# Editing a nanobody against an AbiEi antitoxin

The target was the AbiEi antitoxin, a transcriptional regulator of a type IV toxin-antitoxin system from Rothia.

Target sequence, possibly a single domain: MTQLETLHRKLLTCQELLARYASRHQFDTAIARGVYRRVARGIYMHRHDWSQLTREEAYLARVLALASSYQGIIFSHSTAAILHGLPFEKLPERVHVYSYHRTRAKDYTVHHGELHLPTETTVLSPGLRITSLERTLNDLSAADSPRTHRVRF

Starting nanobody, numbered sequentially along the chain: QVQLQESGGGLVQAGGSLRLSCAASGSLSGYINVGWYRQAPGKEREQVAGILKLGILLYADSVKGRFTISRDNDTVYLQMNSLKPEDTAVYYCAALRPPRSNRYKVDGYWGQGTQVTVSS

Predicted starting complex, target first:
Amino acid sequence: MTQLETLHRKLLTCQELLARYASRHQFDTAIARGVYRRVARGIYMHRHDWSQLTREEAYLARVLALASSYQGIIFSHSTAAILHGLPFEKLPERVHVYSYHRTRAKDYTVHHGELHLPTETTVLSPGLRITSLERTLNDLSAADSPRTHRVRF
Amino acid sequence: QVQLQESGGGLVQAGGSLRLSCAASGSLSGYINVGWYRQAPGKEREQVAGILKLGILLYADSVKGRFTISRDNDTVYLQMNSLKPEDTAVYYCAALRPPRSNRYKVDGYWGQGTQVTVSS
């Protein structure tokens, strides 16, 4: 079982948590007492499990939680780079995504632009959609050097 | 560095199955993406499946649910089920890693390819 699959199993939807409690009141009480950490909208992790995560694991848990919270989300740039296994010196502070709409979000950085579907995205287990490796490298290269640059294999 | 050798290609009727193998001469440690690409005549090469550095599995949309990638030590497999004529291509085993001097490139180490032909 991969690191990503192990993290995914620790994330719980609001619906899944309600099934563990006899009543809404007991669930609300557990939330108010900090038994669970909210990782994304409607997505939680038990406080103990969260406390055991490395910084890298916490970042990946946020990625997975966002994927569960928003349909059609596509991870990009440094987030996609990390998921592809490209080396990094520091974890980015925010999760990077492509979005159709310009919206401000506290928890992630939104990139806009043309994506050629399906060729410029790929799907990871357990169901994350990210920019392809070639597109990810091109996006990162363009961010550092704003001339057009294409990575080919 | 690593040398890759594909086997298992051939001719098969639509709906059939094939299993491709890729033997590596050396360690696949340090490679960020090990897996399979394909190229049909007149088309760009596309990634079909991969095993990423974190053990994450990757599939192209066109093959998800039909193809399964796996690895046993230094051999990588692609189980291809429910084959379609559109899957006809040369299939390449590839191992990718970033070069030490450029963090925004990857070096690709490729096998010579194995032909898969799916007849209708």

All structures and binding effects described here were computed, not measured.

## Trial 1: p.Leu54Ala and p.Tyr59Ile

Together, p.Leu54Ala and p.Tyr59Ile gave a predicted affinity gain over the starting design, and both were carried forward. In CDR2, Leu54 had grazed target Thr2 and Gln3, while alanine grazed only Thr2. Ile59 kept the backbone hydrogen bond with target Val123, though the one to Thr122 was not seen here. Binder Leu57 added a hydrogen bond to target Ser125, and framework Glu44 gained a salt bridge with target Arg152 while nearing the like-charged Glu134. Neither edit could be credited alone.

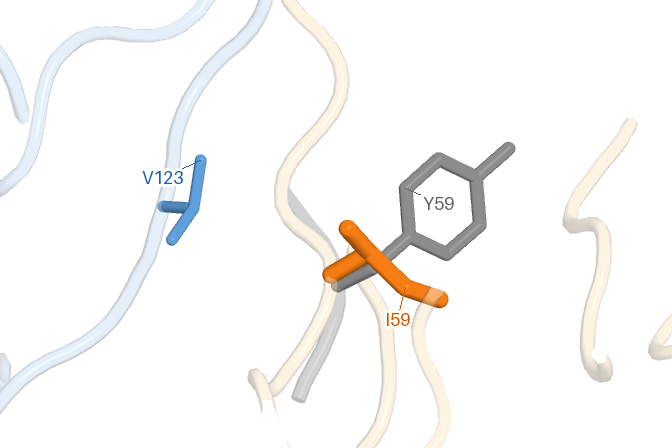
The p.Tyr59Ile edit beside target Val123, with the old side chain gray, the new one orange and the target blue. Dashes in these pictures mark polar contacts in a single prediction; a bond that most other predictions lack is treated as absent in the text.

## Trial 2: p.Leu58Lys

With p.Leu58Lys, predicted binding was far weaker than for the best design so far. CDR2 Leu58 had rested against target Thr122 and Leu124, whereas the variant could not be placed reliably. Burying a charge beside the hydrophobic Leu124 was probably costly.

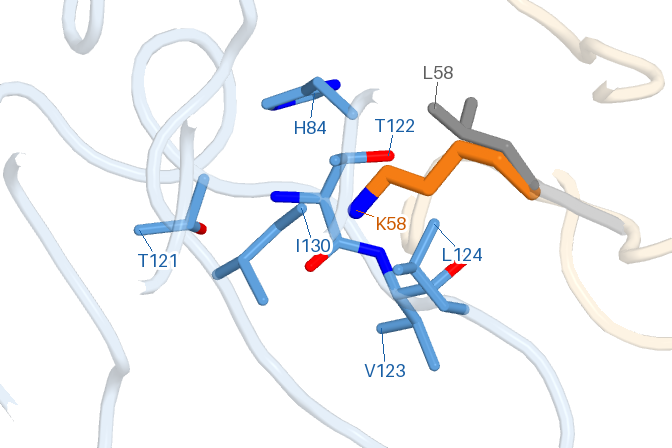
The p.Leu58Lys variant laid onto the earlier pose, near target Thr122, Val123 and Leu124.

## Trial 3: p.Leu52Arg and p.Leu57Ile

The computed verdict on p.Leu52Arg with p.Leu57Ile was a severely impaired binder. In CDR2, Leu52 had lain against target His84, and the Leu57 backbone had hydrogen-bonded to target Ser125. No dependable complex emerged, and this trial could not separate the new charge at 52 from the altered branching at 57.

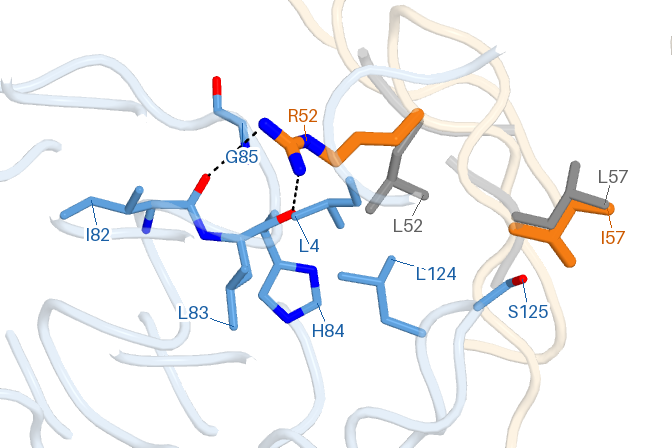
The p.Leu52Arg and p.Leu57Ile edits among target residues including His84, Leu124 and Ser125.

## Trial 4: p.Leu57Ile

Edited by p.Leu57Ile alone, the nanobody was expected to bind far less strongly than the best design so far. Its placement on the target became uncertain. Leu57 had bonded to target Ser125 through backbone atoms that isoleucine also has, so the contacts did not explain the loss.

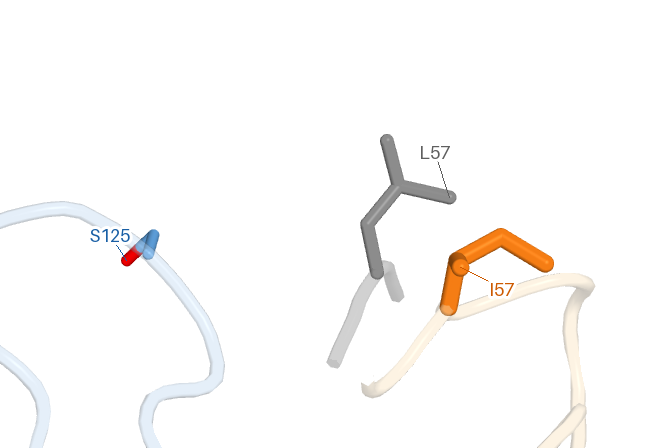
The p.Leu57Ile edit beside target Ser125.

## Trial 5: p.Leu57Phe and p.Tyr104Phe

The pair p.Leu57Phe and p.Tyr104Phe was predicted to reduce affinity sharply. CDR3 Tyr104 had lain against target Leu140, Ser141 and Asp144 and hydrogen-bonded to Asp144. Phenylalanine removed its hydroxyl, while the other edit added bulk near target Ser125. Either could have mattered, and there was no trustworthy complex to inspect.

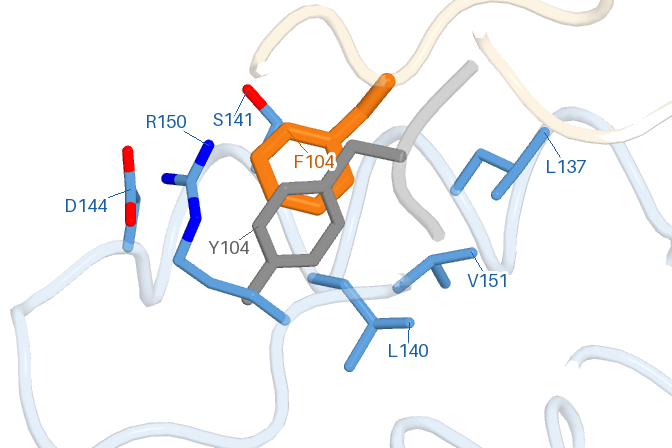
The p.Tyr104Phe edit near target Leu137, Leu140, Ser141 and Asp144.

## Trial 6: p.Leu52Phe

For p.Leu52Phe, the modelled strength of binding shrank greatly. The variant found no convincing binding position. A rigid ring may have fitted poorly where leucine had met target His84, despite being hydrophobic too.

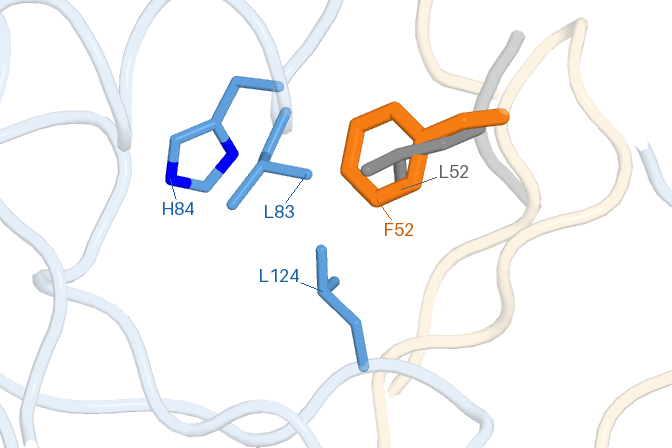
The p.Leu52Phe variant laid onto the earlier pose, near target Leu83, His84 and Leu124.

## Trial 7: p.Leu57Ala

The edit p.Leu57Ala gave a large predicted affinity loss. The complex was too uncertain to show whether the backbone bonds to target Ser125 survived. Leucine may have supported the local shape of CDR2 in this design, but its contacts gave no direct explanation.

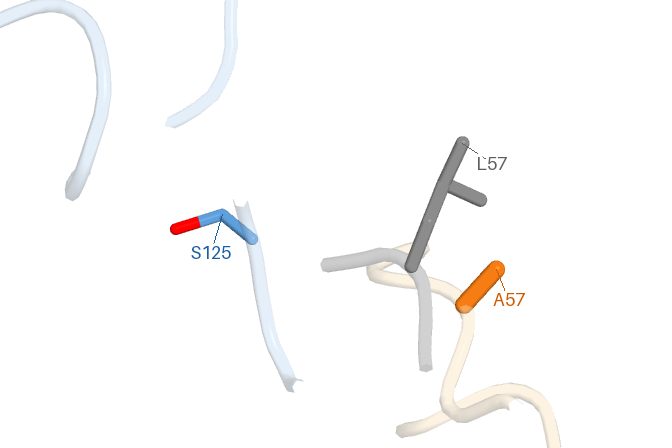
The p.Leu57Ala edit beside target Ser125.

## Trial 8: p.Pro99Ser

With p.Pro99Ser, predicted binding improved on the best design so far, and the edit was kept. Neither residue at this CDR3 position touched the target consistently. Elsewhere, binder Val106 gained contact with target Leu133, binder Lys53 met target Gly85, and binder Glu44 no longer sat near target Glu134. Releasing proline's backbone constraint may have let the loop settle better.

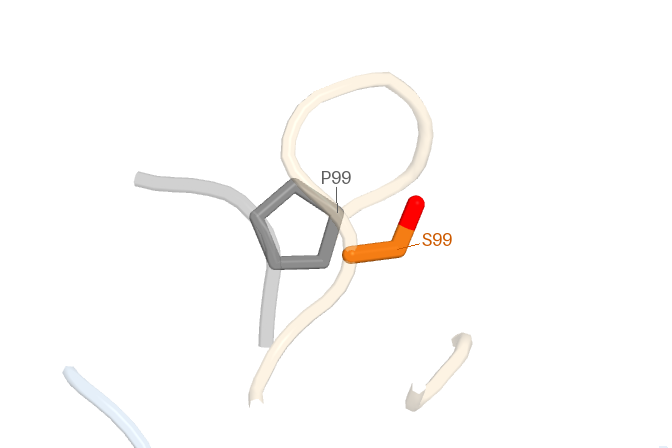
The p.Pro99Ser edit, with no target residue close enough to be drawn.

## Trial 9: p.Pro98Leu

The computed verdict on p.Pro98Leu was an impaired binder, so proline stayed. CDR3 Pro98 had rested against target Pro87, and leucine reached Leu86 as well. However, binder Ile32 traded target Gly85 and Leu86 for Leu133, and binder Val106 lost target Leu137. The larger side chain seemed to win its extra contact at its neighbours' expense.

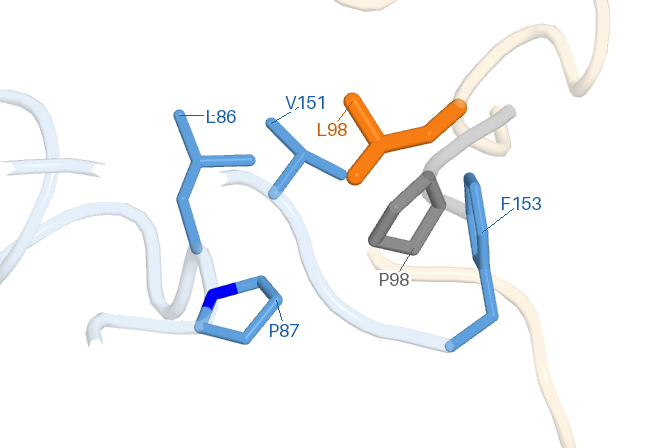
The p.Pro98Leu edit near target Leu86, Pro87, Val151 and Phe153.

## Trial 10: p.Ile56Gly

Edited by p.Ile56Gly, the nanobody was expected to bind far more strongly, and it became the best design so far. CDR2 Ile56 had pressed against target Leu4 and Leu124, whereas glycine only brushed Thr2, Leu124 and Ser125. Framework Gln47 gained a hydrogen bond to target Thr122. Binder Leu58 lost its contact with that threonine, and binder Ile32 and Lys53 lost theirs with target Gly85. Since packing was given up, the benefit probably came from glycine's small size or backbone freedom letting CDR2 seat differently.

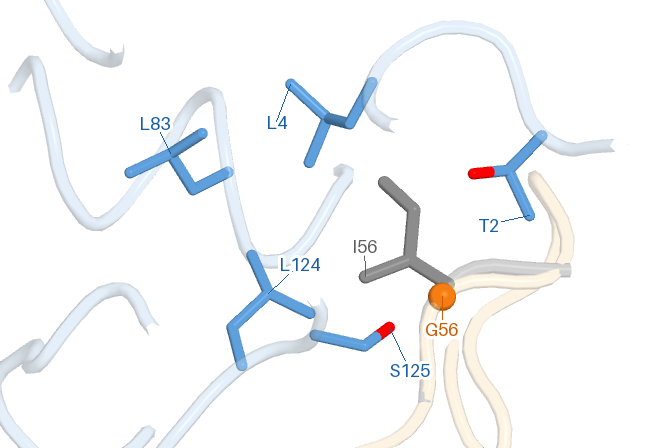
The p.Ile56Gly edit near target Thr2, Leu4, Leu124 and Ser125.

## Trial 11: p.Ile32Arg

Compared with the best design so far, p.Ile32Arg was predicted to reduce affinity greatly. In CDR1, hydrophobic contact with target Leu86 gave way to a hydrogen bond to the Gly85 backbone. Binder Leu57 also lost a bond to target Ser125, and binder Val106 parted from target Leu137. The new bond apparently could not pay for a charge on this nonpolar patch.

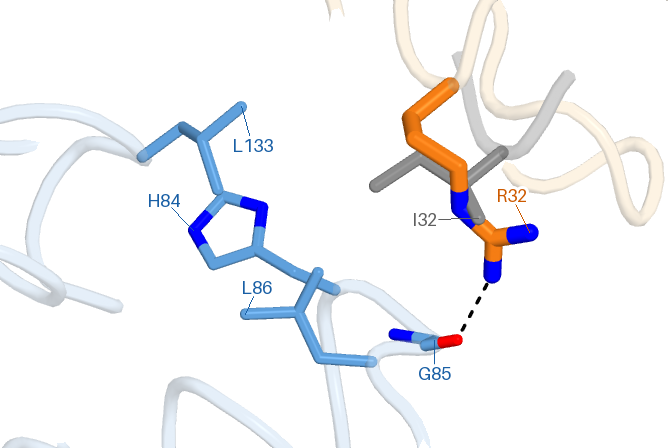
The p.Ile32Arg edit near target His84, Gly85, Leu86 and Leu133.

## Trial 12: p.Leu58Phe

For p.Leu58Phe, the modelled strength of binding fell steeply. Leucine had sat against target Leu124, but the ring lay against Thr122 instead. Binder Gln47 lost its hydrogen bond to that threonine, and binder Ile59 lost the backbone bonds it had been making to target Thr122 and Val123. The ring probably disturbed the pairing of CDR2 with this target strand.

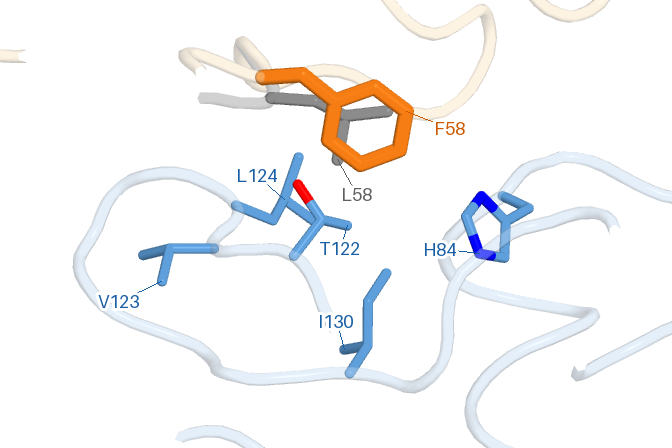
The p.Leu58Phe edit near target Thr122, Val123 and Leu124.

## Trial 13: p.Leu57Ile

Made in the design now carrying Gly56 and Ser99, p.Leu57Ile gave roughly equal predicted affinity and was not kept. Ile57 retained the backbone bonds to target Ser125, and framework Tyr37 and Trp110 gained contact with target Phe153. The contrast with trial 4 showed that this edit depended on its background. Neighbouring Gly56 may have accommodated the beta-branched side chain, although Ser99 could also have contributed.

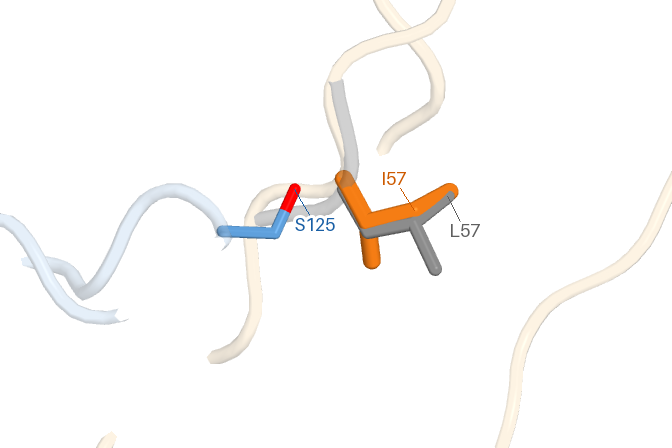
The p.Leu57Ile edit next to target Ser125.

## Trial 14: p.Lys105Thr

With p.Lys105Thr, predicted binding was essentially unchanged, and lysine stayed. Both residues at this CDR3 position only skimmed target Leu137, suggesting that the side chain contributed little. A new contact between framework Trp110 and target Phe153 brought no clear benefit.

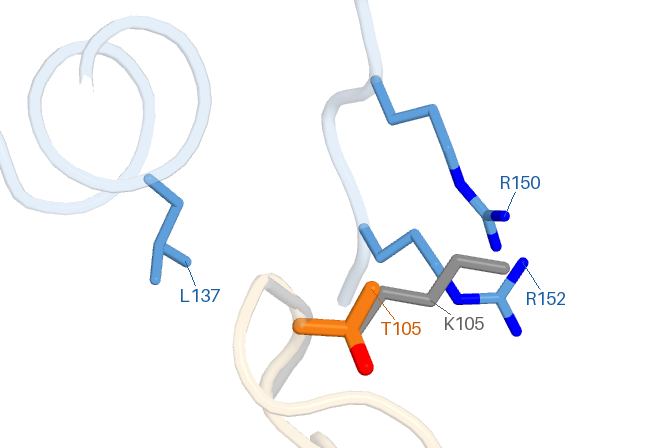
The p.Lys105Thr edit near target Leu137, Arg150 and Arg152.

## Trial 15: p.Leu58Ala and p.Tyr104Gln

The computed verdict on p.Leu58Ala with p.Tyr104Gln was a much poorer binder. Ala58 scarcely reached target Leu124. Gln104 only brushed target Leu137 and Ser141, giving up tyrosine's fit against the helix and its hydrogen bond to Asp144. Binder Arg103 also lost its salt bridge to target Asp144, and binder Gln47 its bond to target Thr122. Both sites lost packing, so the blame could not be apportioned.

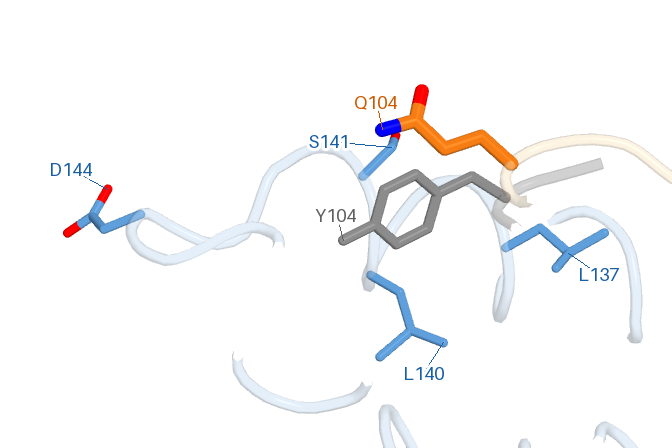
The p.Tyr104Gln edit near target Leu137, Leu140, Ser141 and Asp144.

## Trial 16: p.Ile32Phe

Edited by p.Ile32Phe, the nanobody was expected to bind about as strongly as the best design so far, which kept its place. Phenylalanine preserved the contact with target Leu86 and added Leu133. Set beside the arginine result, this suggested that the site accepted extra bulk if it was nonpolar, without rewarding it.

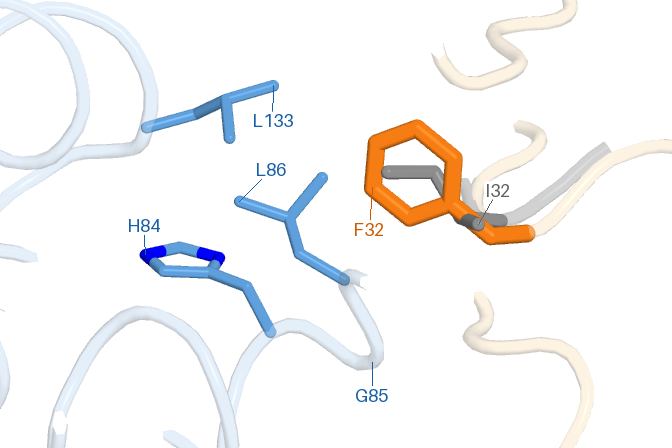
The p.Ile32Phe edit near target His84, Gly85, Leu86 and Leu133.

## Trial 17: p.Gly56Lys

Compared with the best design so far, p.Gly56Lys was predicted to reduce affinity heavily. Glycine had made only glancing contact with target Thr2, Leu124 and Ser125, and the lysine variant had no reliable placement. Isoleucine and lysine both fared far worse than glycine, pointing to a need for space or backbone flexibility.

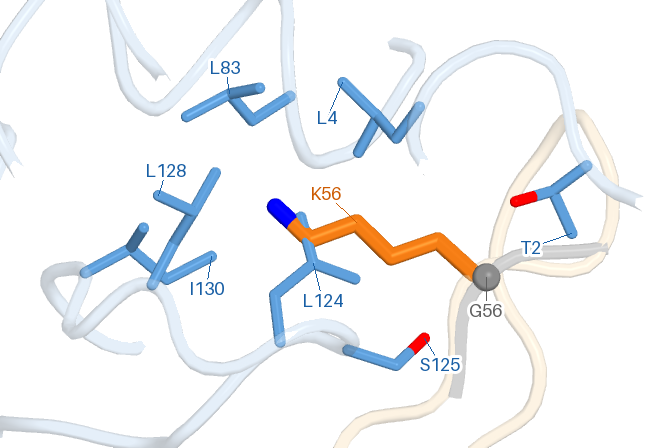
The p.Gly56Lys variant laid onto the earlier pose, near target Thr2, Leu4, Leu124 and Ser125.

## Trial 18: p.Leu58Tyr

For p.Leu58Tyr, the modelled strength of binding shrank drastically, and leucine stayed. Close contact with target Leu124 became a loose approach to Thr122, Val123 and Leu124. Binder Gln47 and Ile59 lost hydrogen bonds to target Thr122, and binder Leu57 lost a bond to target Ser125. As with phenylalanine, an aromatic ring seemed to unsettle the surrounding strand contacts.

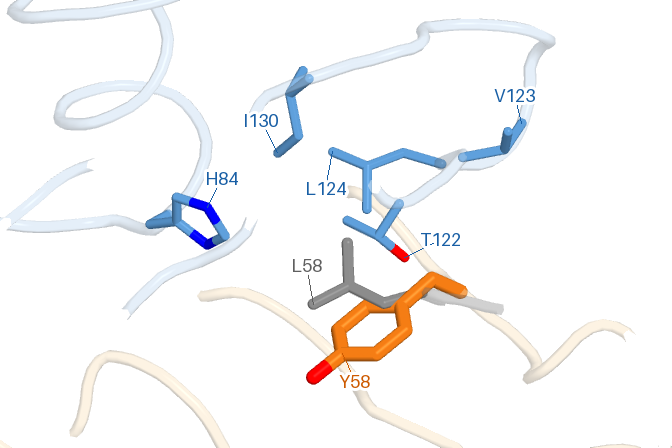
The p.Leu58Tyr edit near target Thr122, Val123 and Leu124.

## The final design

The overall best came from trial 10 and carried p.Leu54Ala, p.Ile56Gly, p.Tyr59Ile and p.Pro99Ser. It was predicted to bind far better than the starting nanobody, and its interface was modelled with confidence.

Final sequence: QVQLQESGGGLVQAGGSLRLSCAASGSLSGYINVGWYRQAPGKEREQVAGILKAGGLLIADSVKGRFTISRDNDTVYLQMNSLKPEDTAVYYCAALRPSRSNRYKVDGYWGQGTQVTVSS

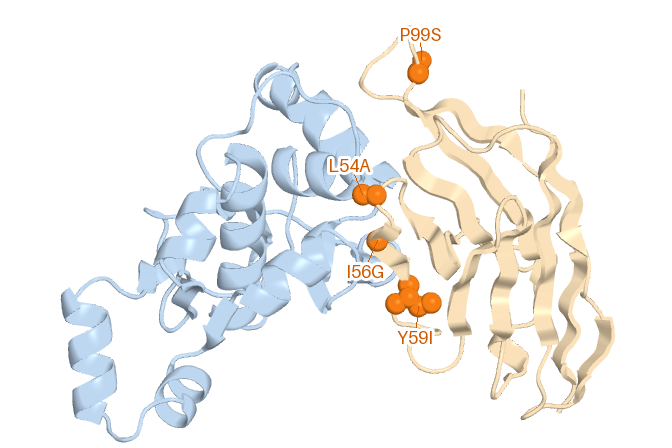
The whole final complex, with the target pale blue, the binder pale orange and the side chains that differ from the start as orange spheres.

## What the predictions favored

The predictions favored a CDR2 backbone paired with the target from Thr122 to Ser125, through binder residues 57 and 59. Between them, binder Leu58 fitted against target Leu124, while binder Leu52 met target His84 and Leu124. Both positions did best with leucine's medium-sized aliphatic side chain, and position 56 with glycine. The framework added a hydrogen bond from Gln47 to target Thr122 and a salt bridge from Asp61 to target Arg129.

Beyond that strand, the favored design kept nonpolar contacts: isoleucine, or equally phenylalanine, at binder position 32 against target Leu86, binder Pro98 against target Pro87, and binder Val106 against target Leu133 and Leu137. Binder Arg103 and Tyr104 engaged target Asp144, although the arginine was never edited and the tyrosine never edited alone. Serine was preferred to proline at binder position 99.

The predictions argued against lysine or aromatic rings at binder position 58, phenylalanine at 52, arginine at 32, leucine at 98 and large side chains at 56. Leucine was the safest choice at 57, where isoleucine was tolerated only in the later background. Extra contacts did not by themselves raise predicted affinity, and the largest gain came from removing a side chain beside the paired backbones.